We start with a minibinder of 74 residues, made of three helices with a long loop between the first and second. Its target is a DUF1850 domain-containing protein from Paracoccus sp. JM45.

Here is the target: MMLCVASGAFLLSLATAEFTLDWQHSVEHTLWWERWRITDAGLAPVAARITASGAGMEPPPDAVLRDGVWEFTPTVPPQRDIWLGASGASMGGWQLCAGGQCHDLPEGDGPLHLWSAPDCTRP

And here is the starting design: SEFVERMIRRYGEAALNPPLYGLDEYSREEAERNLREVLEVVVERLRKAGDEEGVRAARERYEGNREAIRAHFR

Computed backbone of the complex, before any changes:
Amino acid sequence: MMLCVASGAFLLSLATAEFTLDWQHSVEHTLWWERWRITDAGLAPVAARITASGAGMEPPPDAVLRDGVWEFTPTVPPQRDIWLGASGASMGGWQLCAGGQCHDLPEGDGPLHLWSAPDCTRP
Amino acid sequence: SEFVERMIRRYGEAALNPPLYGLDEYSREEAERNLREVLEVVVERLRKAGDEEGVRAARERYEGNREAIRAHFR
């Protein structure tokens, strides 16, 4: 199974069982990080971390605070796909890491679509 | 709404740019309305803080996620 990432003409195919999504916001200095697993049932989130210190952040009841980071396990079922907004804003962007390699995902070419398949060029 | 308040309290400004999943629980109109309501709260907070660049960035993220919602429901 491959992890597939597409936006416009962009296509990234990775032979991996896990990946992370990472987003940093420079205005509020909020870090958003999730680890995902590719399963036979789809894409499953398996861990999430949110760095926040100010009012207006309320982690889930089961979150654990460690070194200024809230850690918790998302409780959503496996997803057939994920969509990421990628408007081209200069304030932040999505980084995807798998197998020790990280990819800065494109911005401004429409939304990013993530899914899993045996072959990302379609069935 | 309670959804919008929960998103803002949990994620702050990042509420405009989460990975989009679980959208099958909503109609397209509901998902777009929820996103716009989050934008309104985020923009209000940024304007009160005097952060005009943040307001511009928030509007751009809103448009990107609105396109993603539309792609999901296509």

Every structure and every effect on binding that I describe is a computed prediction, with no laboratory measurement behind it.

Let's see how the binder sits. In its first helix, Arg9 forms a salt bridge with target Glu58, while Tyr11 rests against target Trp32 and Ile50. Its loop crosses a largely aromatic surface, with Pro19 against target Trp32, Leu84 and Trp94, and Leu20 beside target Trp83. Its third helix runs from target Met91 to target Pro111 and Trp83.

We compare each variant with the best design so far, which I call the reference. Residues belong to the binder unless I assign them to the target.

## Leu20 to Asp

The Leu20 to Asp variant is predicted to bind less strongly. In the reference, this loop leucine lies against target Trp83, and their backbones share a hydrogen bond. The variant cannot be placed reliably, but I infer that a short, charged side chain is a poor partner for the tryptophan ring. We keep leucine.

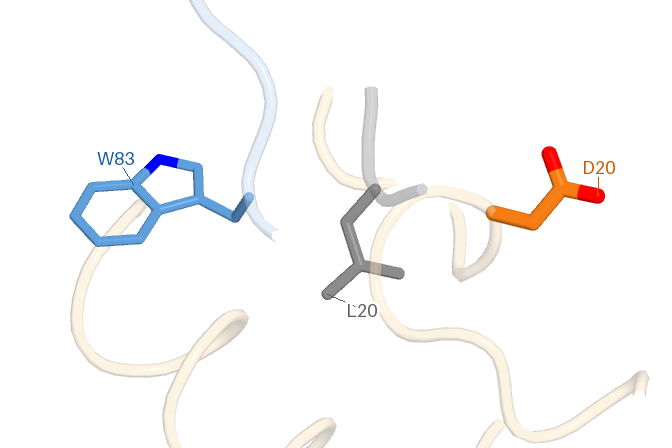
Leu20 to Asp is overlaid on the reference pose, with the old side chain gray, the new one orange and target Trp83 blue. Only one of the repeated predictions is pictured each time, with dashes for its possible hydrogen bonds; only those that persist from model to model count as bonds in the text.

## Ala57 to Tyr

Ala57 to Tyr is expected to favor complex formation. From the third helix, alanine reaches only target Met91, whereas tyrosine also meets target Val27. The larger ring presumably covers more nonpolar surface. This becomes the reference.

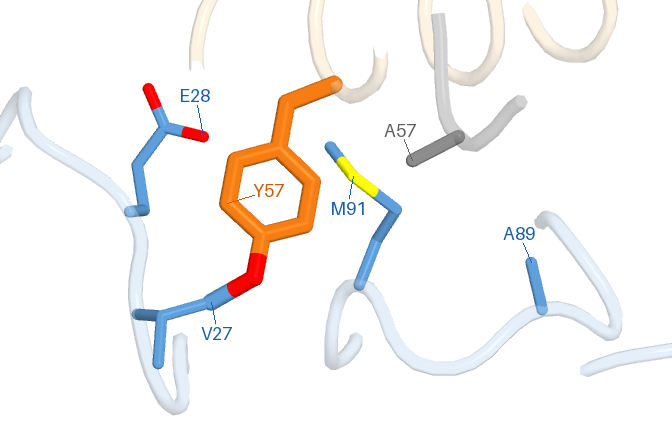
Ala57 to Tyr is shown with target Val27, Glu28, Ala89 and Met91.

## Pro18 to Gln, Arg36 to Glu

After Pro18 to Gln and Arg36 to Glu, the binder is predicted to bind much tighter. Loop position 18 touches target Trp32 either way, and position 36, in the second helix, has no lasting contact. Elsewhere, Asn17 gains target Trp32, Ala68 gains target Trp83, and Glu60 hydrogen-bonds to target Ser90, while Asn65 loses its bond to target Gly85. Perhaps the binder settles better overall, but we cannot credit either change alone. Both go forward.

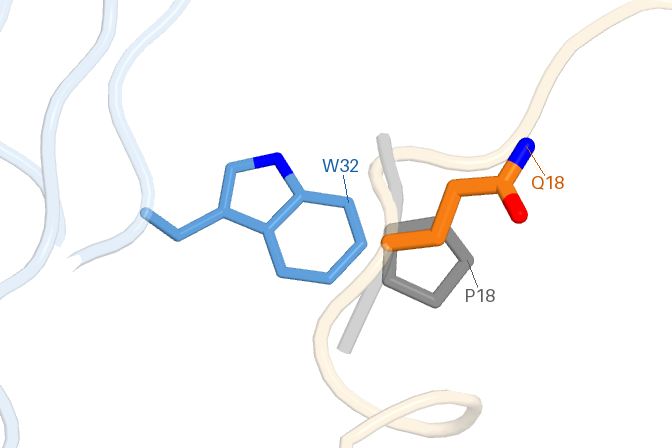
Pro18 to Gln appears beside target Trp32.

## Glu13 to Ser, Pro19 to Met

Glu13 to Ser with Pro19 to Met is predicted to weaken binding to the target greatly. Both sit in the loop. Glu13 has no regular partner, but Pro19 nestles among target Trp32, Glu34, Leu84 and Trp94. No dependable complex emerges. I suspect the loss of proline's compact ring, although this pair cannot establish that. The reference stands.

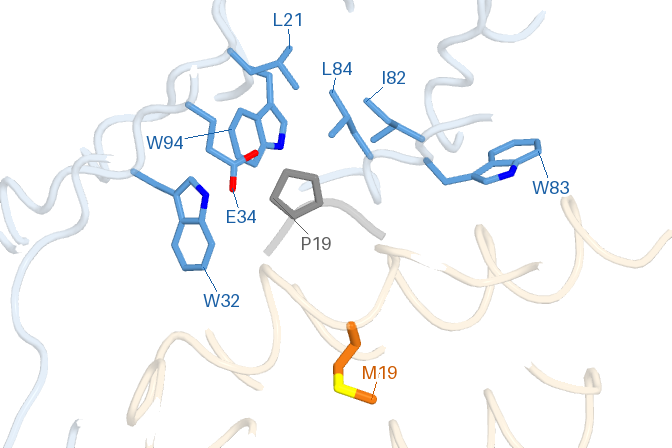
Pro19 to Met is overlaid on the reference pose among target Trp32, Glu34, Leu84 and Trp94.

## Arg45 to Ile

The Arg45 to Ile variant is expected to bind about as strongly. This second-helix arginine only grazes target Ala55, and isoleucine makes no persistent contact, so there seems little to lose or gain. We keep arginine.

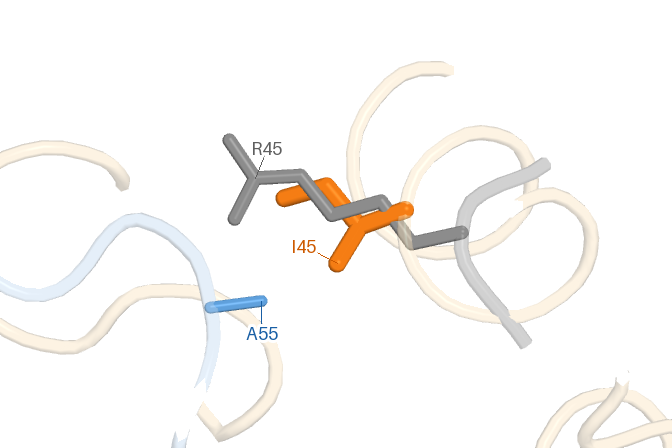
Arg45 to Ile is shown with target Ala55.

## Arg10 to Glu, Tyr21 to Ile, Tyr57 to Trp

Combining Arg10 to Glu, Tyr21 to Ile and Tyr57 to Trp is predicted to leave complex formation about the same. In the first helix, position 10 gives up target Pro60 and merely brushes the residues before it. In the loop, Ile21 keeps target Val76 and Gln79 but trades target Trp36 for Ile82. Trp57 retains target Met91 and loses target His25, while Glu60 exchanges its bond to target Ser90 for contact with target Ala89. These positions may be tolerant, or gains may cancel losses. Nothing goes forward.

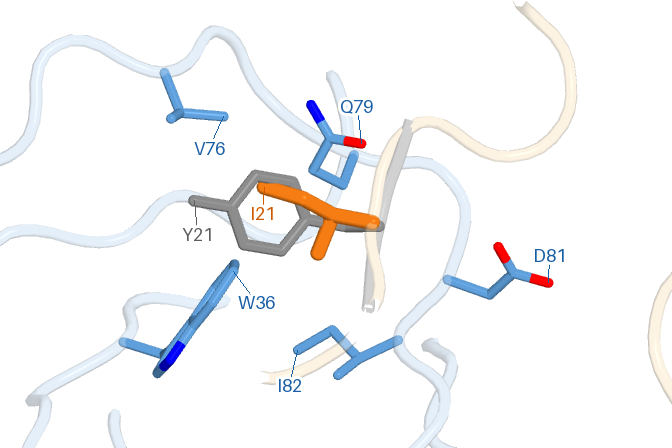
Tyr21 to Ile appears with target Trp36, Val76, Gln79 and Ile82.

## Arg61 to Lys, Glu67 to Gln, Ala68 to Met

After Arg61 to Lys, Glu67 to Gln and Ala68 to Met, all in the third helix, the binder is expected to bind far more loosely. Arg61 lies against target Trp23 and hydrogen-bonds to the backbone of target Gly85. Lysine keeps the charge but loses the bond and hardly reaches the ring. Glu60 also loses its bond to target Ser90.

Position 67 skims target Pro111 either way, and Met68 adds contacts with target Leu84 and Gly85. Arginine's flat, hydrogen-bonding tip may be missed, or methionine may crowd the helix. We retain the reference.

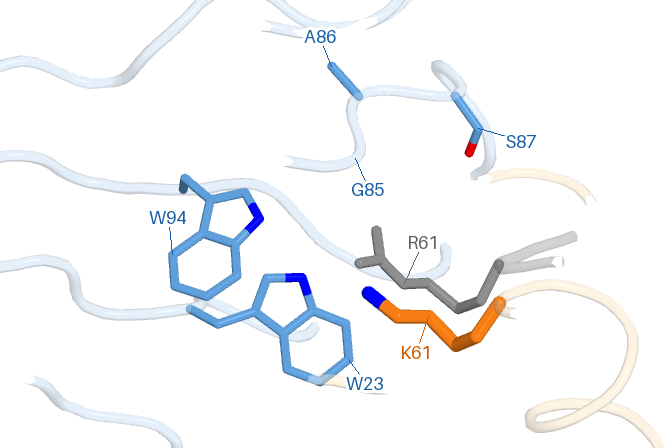
Arg61 to Lys is shown with target Trp23, Gly85 and Trp94.

## Arg9 to Gly, Leu23 to Trp

Arg9 to Gly with Leu23 to Trp is expected to weaken binding sharply. Arg9 holds target Glu58 through packing, a salt bridge and a backbone hydrogen bond, while loop residue Leu23 just brushes target Trp83. The variant's placement is uncertain. Glycine removes the charge and may loosen the helix, and tryptophan may be too bulky. We keep neither.

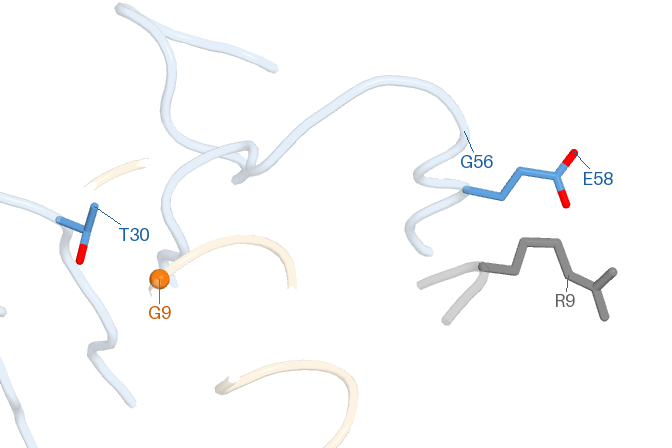
Arg9 to Gly is overlaid on the reference pose near target Thr30, Gly56 and Glu58.

## Pro19 to Met, Arg56 to Phe, His72 to Ile

The variant with Pro19 to Met, Arg56 to Phe and His72 to Ile is predicted to bind far less strongly. Besides replacing the proline again, it removes third-helix hydrogen bonding, from Arg56 to target Ser90 and from His72 to target Trp83. Neither phenylalanine nor isoleucine has a polar side chain to take over. With no trustworthy complex to inspect, any of these losses could matter. The reference stays.

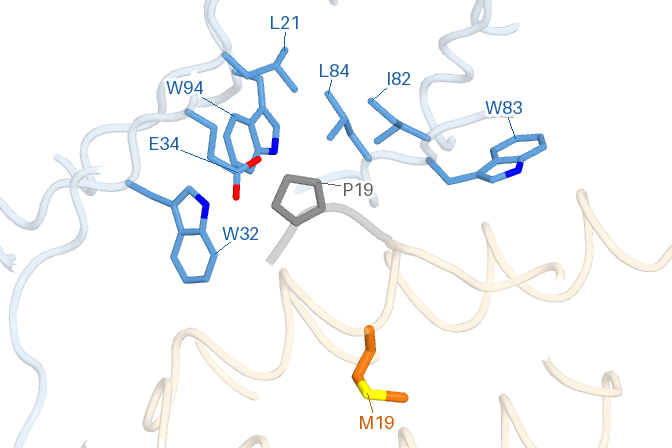
Pro19 to Met is superimposed on the reference pose with target Trp32, Leu84 and Trp94.

## Arg9 to Met, Arg56 to Val, Arg61 to Lys

Together, Arg9 to Met, Arg56 to Val and Arg61 to Lys are expected to disfavor complex formation strongly. In the reference, these arginines make polar contacts with target Glu58, Ser90 and Gly85, respectively. The variant finds no convincing position, plausibly because several anchors are disturbed at once. We set it aside.

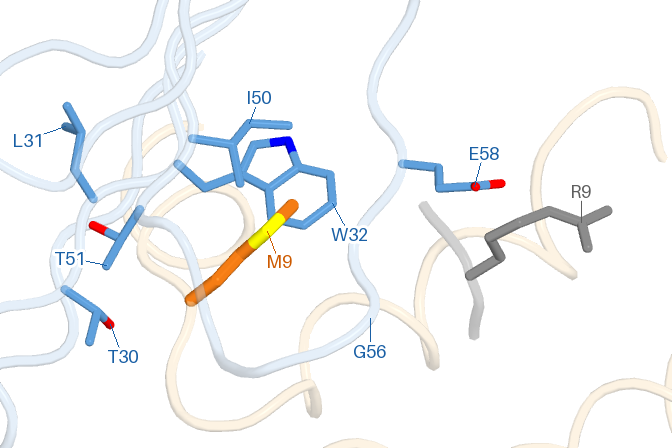
Arg9 to Met is overlaid on the reference pose with target Trp32, Ile50 and Glu58.

## Pro19 to Ser

After Pro19 to Ser, the binder is predicted to bind much more loosely. Again there is no reliable complex, but this time the proline changes alone. Small, polar serine fares poorly, as did both variants carrying long, nonpolar methionine. I infer that proline's ring both fits between target Trp32, Leu84 and Trp94 and holds the loop in shape. Proline stays.

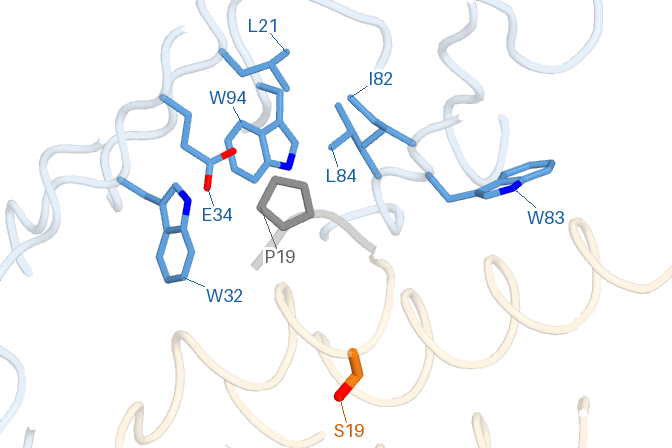
Pro19 to Ser is superimposed on the reference pose among target Trp32, Glu34, Leu84 and Trp94.

## Ala14 to Tyr, Leu20 to Met, Asn65 to Gln

Combining Ala14 to Tyr, Leu20 to Met and Asn65 to Gln is predicted to weaken binding greatly. In the loop, Tyr14 reaches target Trp32, Thr51 and Ser53, where alanine only grazed the tryptophan. In the third helix, Gln65 gains a bond to the backbone of target Gly85. But Met20 stops packing against target Trp83, despite keeping the backbone bond, and Glu60 loses target Ser90. The whole binder shifts, so the new contacts may come at the expense of overall fit. None of this goes forward.

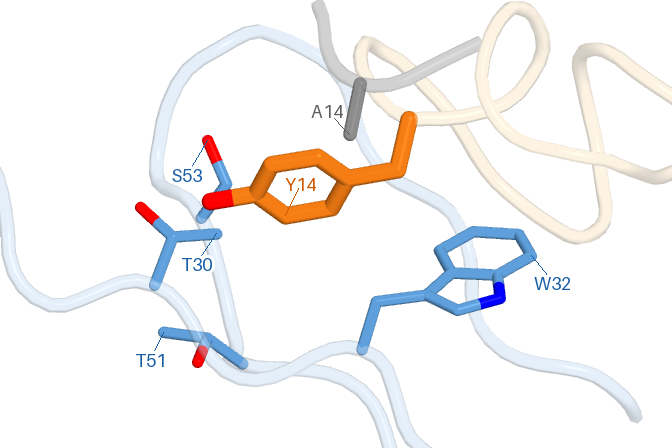
Ala14 to Tyr appears with target Thr30, Trp32, Thr51 and Ser53.

## Phe3 to Tyr, Asn17 to Leu, Arg74 to Gln

The variant with Phe3 to Tyr, Asn17 to Leu and Arg74 to Gln is predicted to bind more strongly. Positions 3 and 74, at the binder's ends, have no sustained target contact before or after. Loop position 17 still lies against target Trp23 and Trp32, and Glu60 gains contact with target Ala89. Nonpolar leucine plausibly suits those rings better than an amide does, though its contribution isn't isolated. All three changes enter the reference.

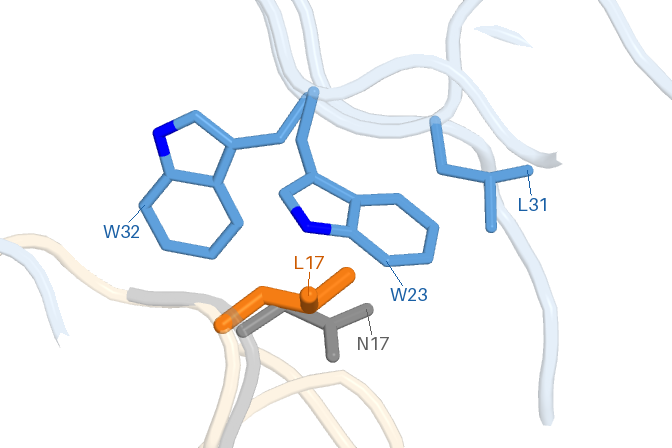
Asn17 to Leu is shown with target Trp23, Leu31 and Trp32.

## Leu39 to Phe, Val41 to Ala, Arg45 to Ile

Leu39 to Phe, Val41 to Ala and Arg45 to Ile together are expected to leave complex formation essentially unaffected. All lie in the second helix, where positions 39 and 41 have no regular target partner. Arg45 hydrogen-bonds to the backbone of target Ala55 in this reference. That bond disappears, as does the contact of Tyr57 with target Trp23, apparently at little cost. We keep the reference.

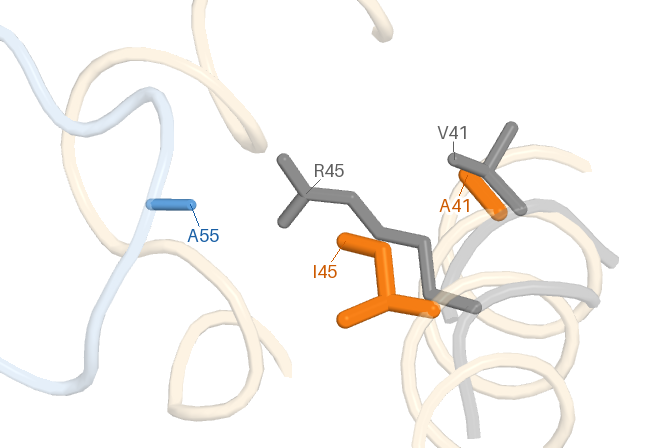
Arg45 to Ile and Val41 to Ala appear with target Ala55.

## Val41 to Ala

After Val41 to Ala alone, the binder is predicted to bind much as before. Neither side chain engages the target. Elsewhere, Tyr57 loses target Trp23, and Arg61 trades its bond to target Gly85 for a salt bridge with target Glu28, which suggests that this particular bond is replaceable. Valine stays.

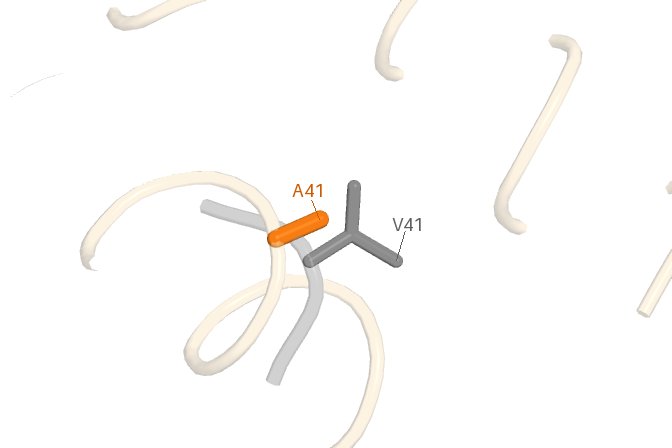
Val41 to Ala is shown with no target residue near enough to draw.

## Arg10 to Glu, Ala14 to Pro

Arg10 to Glu with Ala14 to Pro is expected to weaken binding severely. Pro14 settles against target Trp32 and Ile50, and Glu13 gains target Met57, but position 10 leaves target Pro60. Arg9 also loses its backbone bond and packing with target Glu58, and Leu20 its packing with target Trp83. Since Glu10 was tolerated in an earlier combination, I suspect that proline distorts the loop here, though both changes could contribute. We keep neither.

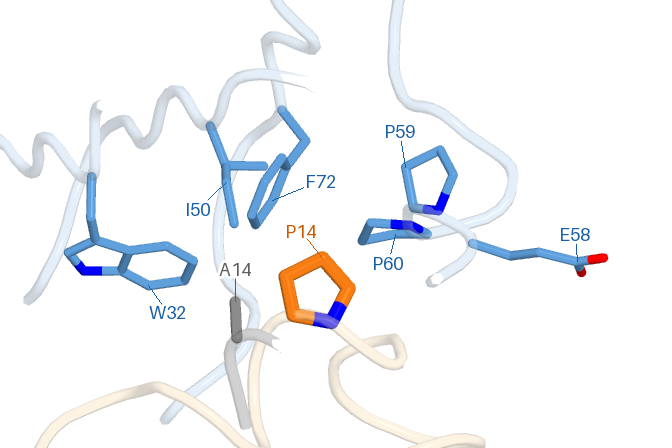
Ala14 to Pro is shown with the old binder overlaid on the new pose, near target Trp32, Ile50, Glu58 and Pro60.

## Glu53 to Phe, Ala71 to Leu

The variant with Glu53 to Phe and Ala71 to Leu is predicted to bind far less strongly. Along the third helix, position 53 still meets target Met91, and Leu71 keeps target Trp83 while adding target Pro111. These contacts don't explain the drop. The reference stands.

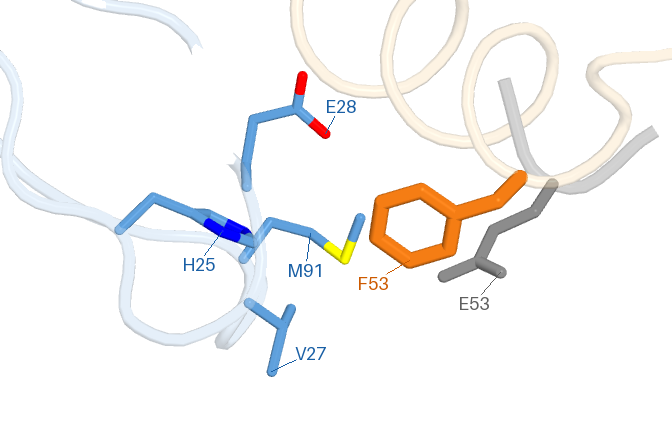
Glu53 to Phe appears with target His25, Val27, Glu28 and Met91.

## What this target wants

The best design carries Phe3 to Tyr, Asn17 to Leu, Pro18 to Gln, Arg36 to Glu, Ala57 to Tyr and Arg74 to Gln. Its interface is modelled with confidence, and it is predicted to bind far better than the starting design.

Here is its sequence: SEYVERMIRRYGEAALLQPLYGLDEYSREEAERNLEEVLEVVVERLRKAGDEEGVRYARERYEGNREAIRAHFQ

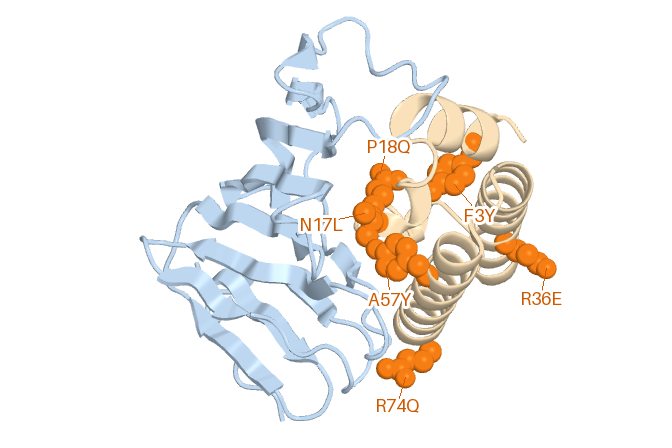
The whole final complex shows the target in pale blue and the binder in pale orange, with side chains that differ from the start as orange spheres.

The predictions favor a loop that fits closely against the target's tryptophans. The clearest evidence is for proline at 19 and for leucine at 20, which meets target Trp83 with both backbone and side chain. Leucine at 17 and glutamine at 18 also seem suitable, although each arrived with other changes.

On the helices, the predictions favor an aromatic side chain at 57, with tyrosine against target Met91. Less directly, they support arginine at 9 facing target Glu58, arginine at 61, hydrogen-bonding side chains at 56 and 72, and small residues at 68 and 71 beside target Trp83. The second helix appears more forgiving at 39, 41 and 45.

They argue against replacing Pro19 or putting an acid at 20 and, more tentatively, against a bulky or rigid residue at 14. Several variants gain local contacts while predicted binding falls, so added bulk is worth keeping only where the rest of the interface stays well seated.